# A minibinder against ribosomal protein S6 from Piroplasmida

The surface covered by the binder on ribosomal protein S6 from Piroplasmida comprised one face of a helix, the loop and strand that follow it, and neighboring residues from both ends of the chain.

Target sequence: MVFYESYLLFSKHITNEDIAALVSHISKLATINHGILLRTQDLGLRYTSHRVQKPRLGLFWYGKYYYVALAANPKVVPGLHKLYNSNEHILRHMTQRMLYRTNLITSPYSHLYQDP

Starting sequence of the 94-residue binder: SELMEKYYEEAVKSEDFREIIEFILEENRENPIEALKNKILSMLKYNKDILSEKGIEEFKRKVEEAEESEDEEALIRLAGVLYMAWMSIYEALQ

Predicted complex (target, then binder):
């Protein structure tokens, strides 16, 4: 079992209902892969380092950053990518393995990790 | 009740479940009771299809009782029951 984190960039127009639906799908993917959703965190509205273009949403410099932590079998990663790529509200995403368990405890962002 | 005991016994044998619990407890050494409660409530929130509304409320009541008595073992048991129940249901759907 591996501990993953996803950083998501949402359109600023994303609603709390849209986020809840996405998080529910992530939770189900984690469970199917013998894991669990660990936490989520709204990291706030921020400028992007690069303008992001979506065919129907236009050109974006600004969006909502969102954090997801989960534990699951590595087979979850393709499923997460498919889920993120199919969601029109997700402008960018990155999923990476957590480097160390203590990294969450000593991370400058550890106080931002909370359950939805 | 007999089904819940079966799920807990399966959860205790699961290395994956033990790793998840150890991670949660390590990350929340200062308040493990609240962390376990919040995790269980999150599991219920994002997977409502598994239990009836009455089942969810009864499970929440048990969580509150365990929190009030600061019974960490009872909370781990309740989390294990949910974990195994959900894995069993999702495996059946595949």

In the starting design, binder helix 2 lay near target Met1, Phe3 and Leu38. Helix 3 ran alongside target Ser24, Ser27 and Leu37, and helix 5 covered target Thr31, Ile32 and His34.

All structures and binding outcomes described here were predicted by computation, and none was measured in an assay. In each trial, a script made one substitution in the working design, meaning the best binder up to that point, and the variant was compared with that design.

## 1. p.Tyr46Thr

The substitution p.Tyr46Thr was a predicted loss for binding. Tyr46, in binder helix 3, had rested against target Val23, Ser24, Ser27, Leu37 and Pro116, with its backbone hydrogen-bonded to Ser24. The variant could not be placed reliably on the target, possibly because threonine was too short to cover the same patch. Tyr46 was retained.

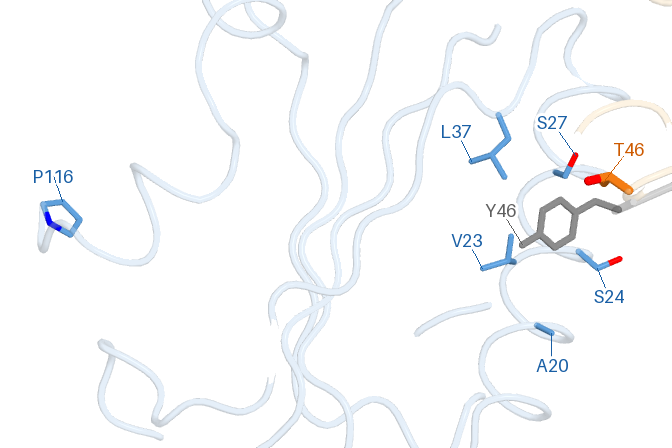
Binder p.Tyr46Thr, with the old side chain in gray, the new one in orange, and target residues including Val23, Ser24 and Leu37 in blue. The close-ups each come from a single predicted structure, whose polar contacts are dashed; some don't hold up in repeat predictions, and the text doesn't count them.

## 2. p.Ile20Leu

Relative to the working design, p.Ile20Leu weakened the modelled association with the target. Ile20, in binder helix 2, had contacted target Met1, Gly35 and Ile36, whereas the variant had no dependable binding geometry. Leucine matches isoleucine in size but branches differently, which suggested a site sensitive to shape. Ile20 stayed.

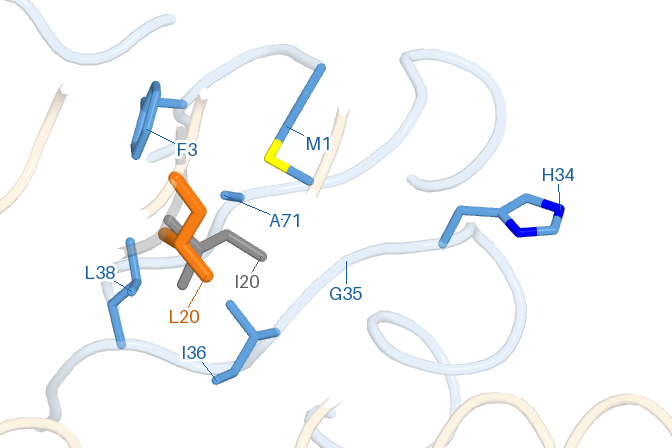
Binder p.Ile20Leu beside target Met1, Gly35, Ile36 and Leu38.

## 3. p.Gly80Val

The computed effect of p.Gly80Val on binding was unfavorable. Gly80, in binder helix 5, had made no steady contact with the target, and the variant's placement was uncertain, so contacts did not explain the result. A branched side chain may have disturbed the binder's own helix packing. Glycine was kept.

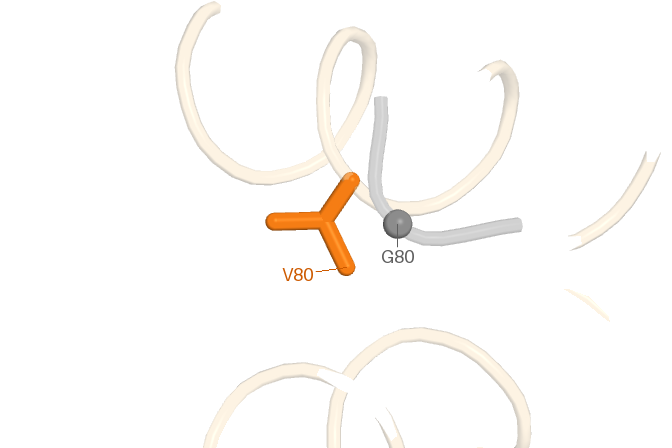
Binder p.Gly80Val, with no target residue near enough to be drawn.

## 4. p.Ile20Trp

Following p.Ile20Trp, predicted binding to the target was reduced. No reliable complex emerged to show how tryptophan would meet target Met1, Gly35 and Ile36. Its large ring probably fitted poorly, consistent with the shape preference suggested by leucine. The working design was unchanged.

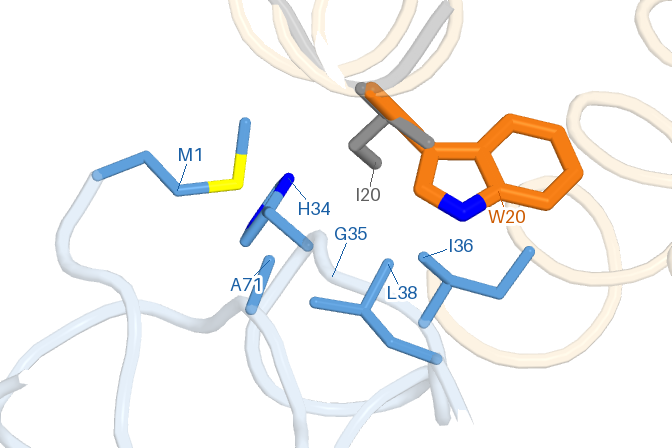
Binder p.Ile20Trp, overlaid on the earlier design's pose, near target Met1, Gly35, Ile36 and Ala71.

## 5. p.Glu91His

The binder was changed by p.Glu91His, with essentially no net effect on predicted binding. Glu91, in binder helix 5, had only grazed target His34, while the new histidine lay against it. The closer contact brought no evident benefit, and the substitution was not carried forward.

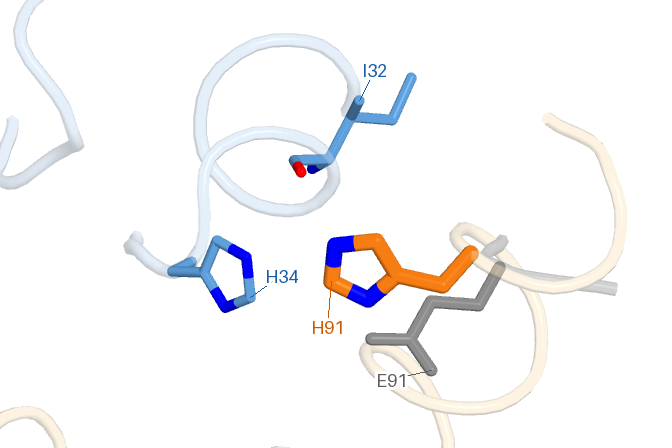
Binder p.Glu91His with target Ile32 and His34.

## 6. p.Phe23Ile

As a result of p.Phe23Ile, expected affinity decreased. Phe23, in binder helix 2, had sat among target Phe3, Leu38, Met98, Arg101 and Leu104, but the variant's position was poorly defined. Isoleucine presumably lacked the reach and flat face needed for this largely nonpolar patch. Phe23 remained.

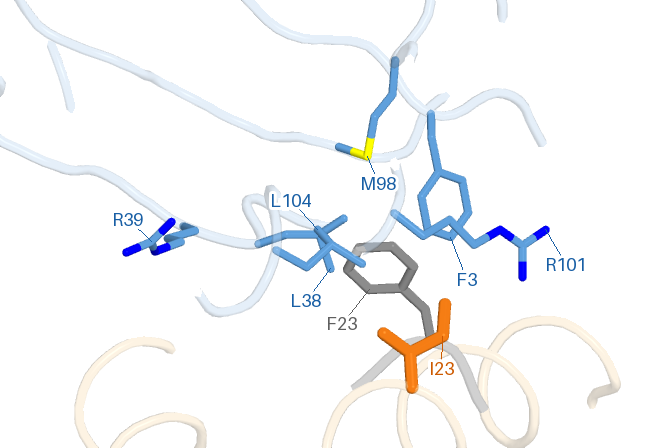
Binder p.Phe23Ile among target Phe3, Leu38, Met98, Arg101 and Leu104.

## 7. p.Met43Asn

The substitution p.Met43Asn was a predicted gain for binding. Met43, in binder helix 3, had leaned on target Ile36. Asparagine made only glancing contact with target Ser27, Thr31 and Ile36, and binder Lys39 lost its own contact with Ile36.

Added contact therefore did not account for the gain. A smaller, polar side chain may have better suited the nearby hydroxyl and backbone groups of the target. Asn43 entered the working design.

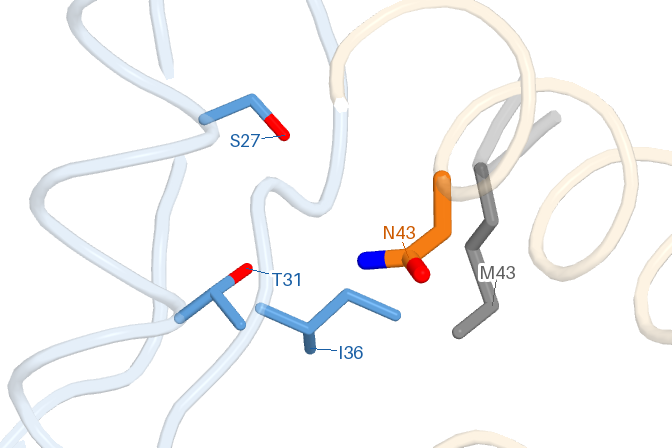
Binder p.Met43Asn with target Ser27, Thr31 and Ile36.

## 8. p.Phe23Ile

Relative to the working design, which now carried Asn43, p.Phe23Ile greatly weakened the computed association. The binder's phenyl ring had contacted target Phe3, Leu38, Met98 and Arg101, and without it the complex again could not be modelled with confidence. The change in helix 3 had apparently not relieved the need for this ring, and Phe23 was kept.

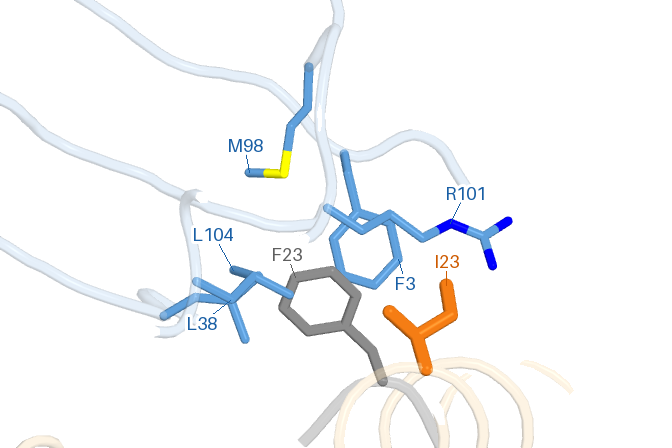
Binder p.Phe23Ile near target Phe3, Leu38, Met98 and Arg101.

## 9. p.Trp86Leu

The modelled effect of p.Trp86Leu on binding was strongly favorable. Trp86, in binder helix 5, had rested on target Thr31, which leucine only brushed. Elsewhere, binder Asn43 gained a hydrogen bond to the backbone of target Leu37, while binder Asp49 lost its salt bridge to target Lys28.

Removing the bulky indole may have let helix 3 settle against the target strand, where an amide could pair with the backbone. Leu86 was carried forward.

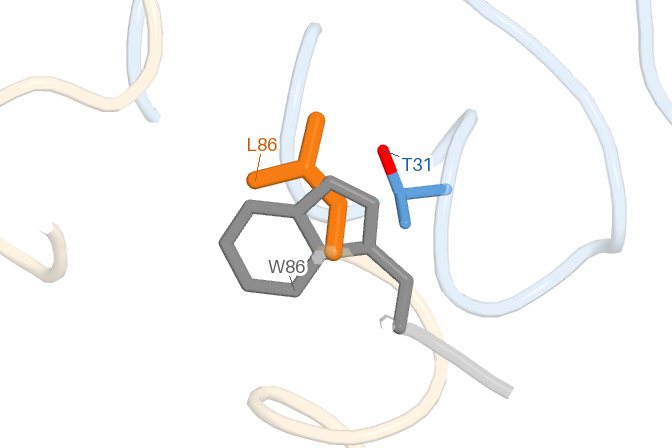
Binder p.Trp86Leu beside target Thr31.

## 10. p.Asn47Met

Following p.Asn47Met, predicted binding was sharply reduced. Asn47, in binder helix 3, had formed a hydrogen bond with target Ser27, and the variant yielded no trustworthy arrangement of the two chains. Methionine, longer and nonpolar, was probably a poor partner for the serine hydroxyl. Asn47 was retained.

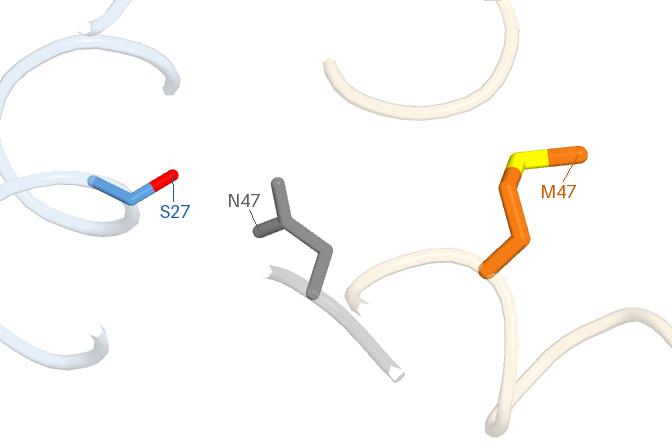
Binder p.Asn47Met, overlaid on the earlier design's pose, with target Ser27.

## 11. p.Lys39Val

The binder was changed by p.Lys39Val, and a large enhancement of predicted binding followed. At this helix 3 position, both lysine and valine contacted target Leu38. The new contacts arose elsewhere: binder Glu19 met target Met1, binder Ile20 reached target Ala71, and binder Tyr46 reached target Ala20.

A compact, uncharged side chain plausibly suited the leucine better and allowed helices 2 and 3 to seat more closely. Val39 joined the working design.

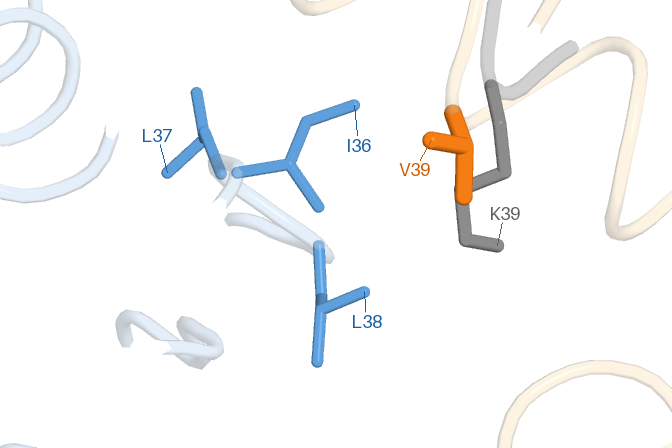
Binder p.Lys39Val with target Ile36, Leu37 and Leu38.

## 12. p.Asn43Phe

As a result of p.Asn43Phe, expected affinity decreased steeply. Phenylalanine kept the contact with target Ile36 but lost the hydrogen bond to the Leu37 backbone, and the binder shifted. Binder Ile20, Phe23 and Val39 parted from target Ala71, Tyr100 and Leu38, respectively, although binder Asp49 regained its salt bridge with target Lys28.

Together with the earlier comparison to methionine, this suggested that position 43 suited a small polar group better than a large hydrophobic one. Asn43 stayed.

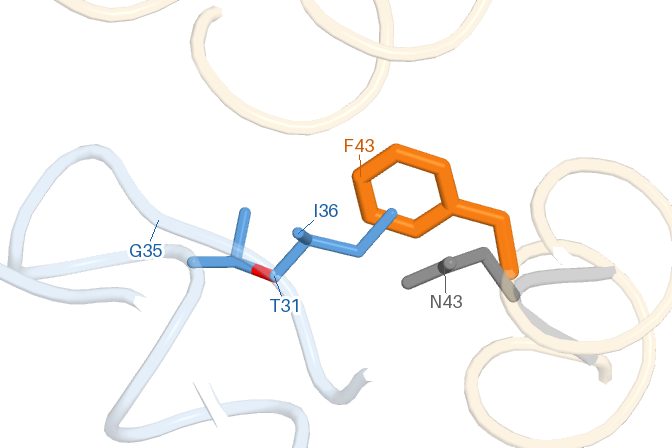
Binder p.Asn43Phe, with the old binder overlaid on the new pose, near target Thr31, Gly35 and Ile36.

## 13. p.Arg29His

The substitution p.Arg29His was predicted to be about neutral for binding. Neither arginine nor histidine held a steady contact with the target from this binder loop, which probably explained the tolerance. Arg29 was left in place.

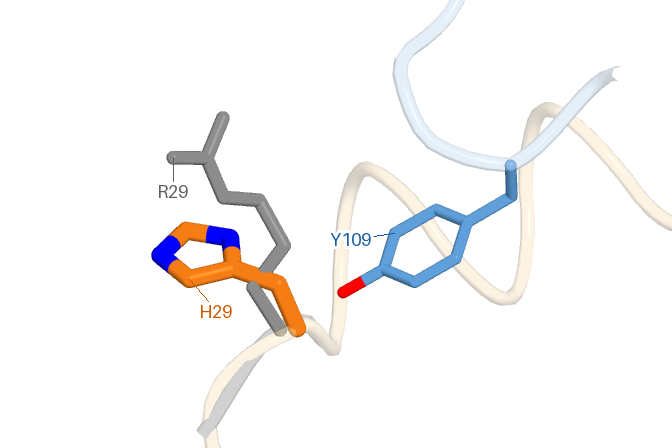
Binder p.Arg29His, with the old binder overlaid on the new pose, and target Tyr109.

## 14. p.Tyr46Leu

Relative to the working design, p.Tyr46Leu weakened the modelled association. Leucine preserved the contacts with target Val23 and Leu37 and the backbone hydrogen bond to Ser24. It also lay against target Ser24 and Ser27, but no longer reached Ala20. Binder Asn43 gained a hydrogen bond to target Ser27, while binder Phe23 lost contact with target Tyr100.

As with threonine, a shorter side chain seemed unable to replace the aromatic ring. Tyr46 was kept.

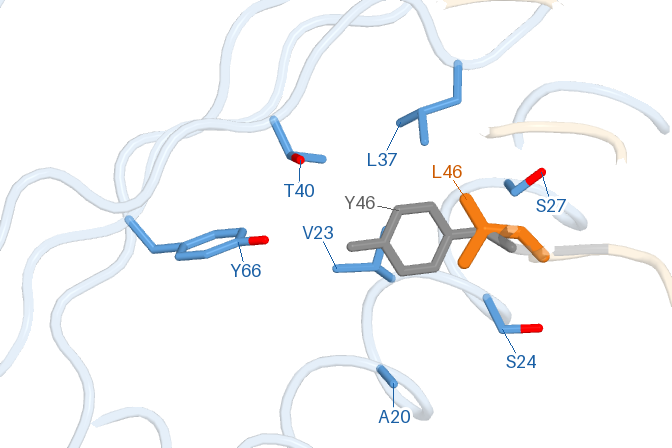
Binder p.Tyr46Leu among target Ala20, Val23, Ser24, Ser27 and Leu37.

## 15. p.Arg29Asp

The substitution p.Arg29Asp had no appreciable effect on computed binding. The binder loop residue lacked a persistent target contact both before and after, and tolerance of a charge reversal suggested that its charge mattered little. The substitution was not adopted.

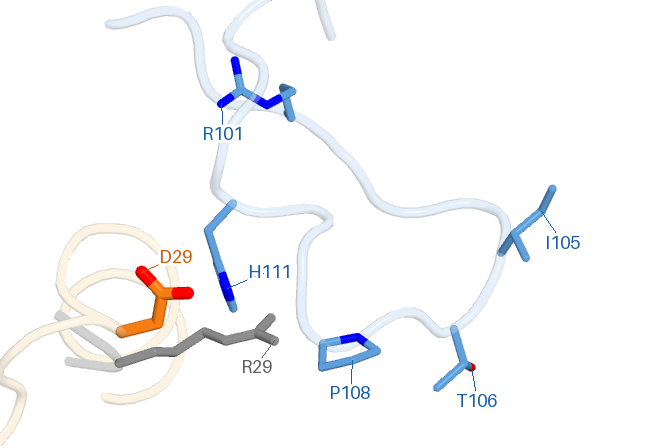
Binder p.Arg29Asp with target Arg101, Ile105, Thr106, Pro108 and His111.

## 16. p.Asp16Glu

Following p.Asp16Glu, predicted binding was essentially unaltered. Both residues contacted target Met1 from binder helix 2. Glutamate preserved the charge, and there was apparently room for its extra methylene group. Asp16 remained.

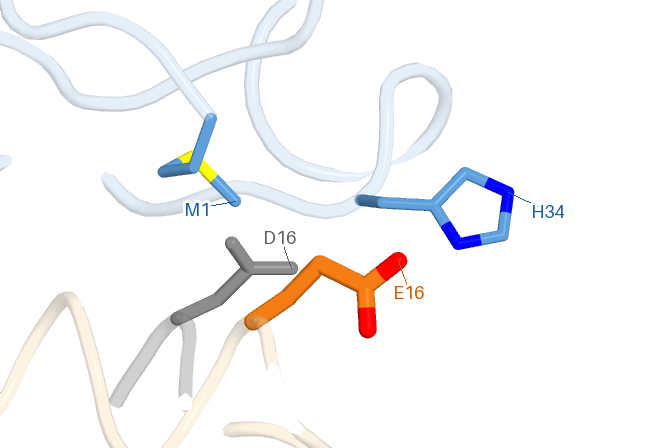
Binder p.Asp16Glu with target Met1 and His34.

## 17. p.Glu22Asp

The binder was changed by p.Glu22Asp, and modelled binding stayed about the same. Glu22, in binder helix 2, had made marginal contact with target Tyr100, whereas the shorter aspartate had no consistent partner. That contact had probably contributed little. Glu22 was retained.

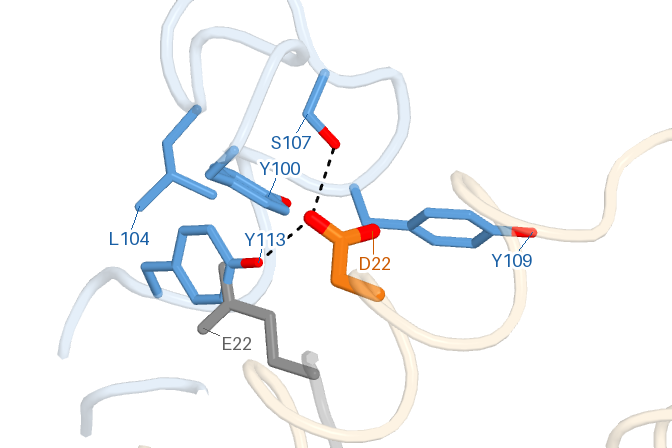
Binder p.Glu22Asp with target residues including Tyr100, Leu104 and Tyr109.

## The resulting design and the target's preferences

The best design overall carried p.Lys39Val, p.Met43Asn and p.Trp86Leu. Its predicted binding was far better than that of the starting design, and its interface was modelled with confidence.

Final sequence: SELMEKYYEEAVKSEDFREIIEFILEENRENPIEALKNVILSNLKYNKDILSEKGIEEFKRKVEEAEESEDEEALIRLAGVLYMALMSIYEALQ

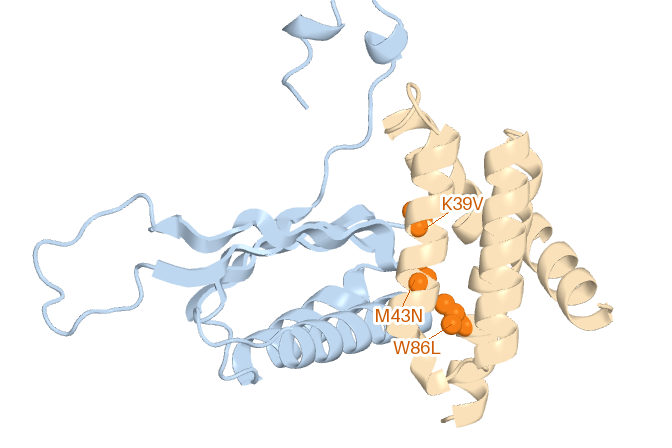
The whole final complex, with the target in pale blue, the binder in pale orange, and the side chains that differ from the start as orange spheres.

The predictions favored aromatic binder residues over two largely nonpolar patches: Phe23 against target Phe3, Leu38, Met98 and Tyr100, and Tyr46 against target Ala20, Val23 and Leu37. They also favored compact, branched hydrophobic residues, with binder Ile20 beside target Met1, Gly35, Ile36 and Ala71, and binder Val39 on target Leu38. Small amides were preferred opposite polar groups, with binder Asn43 hydrogen-bonded to the backbone of target Leu37 and binder Asn47 to target Ser27.

In binder helix 5, the predictions preferred leucine to tryptophan at position 86 and glycine to valine at position 80. Binder Tyr83, Met87 and Tyr90 covered the end of the target helix and the His34 loop, but were not varied. The substitutions tried at binder positions 16, 22, 29 and 91 made little difference.

On the binder, the predictions argued against removing the rings at positions 23 and 46, reshaping or enlarging Ile20, placing lysine at position 39, and putting large nonpolar residues at positions 43 or 47. Overall, they favored a binder that kept its aromatic anchors and hydrogen-bonding amides while carrying modest side chains opposite target Thr31, Ile36 and Leu38 at positions 86, 43 and 39.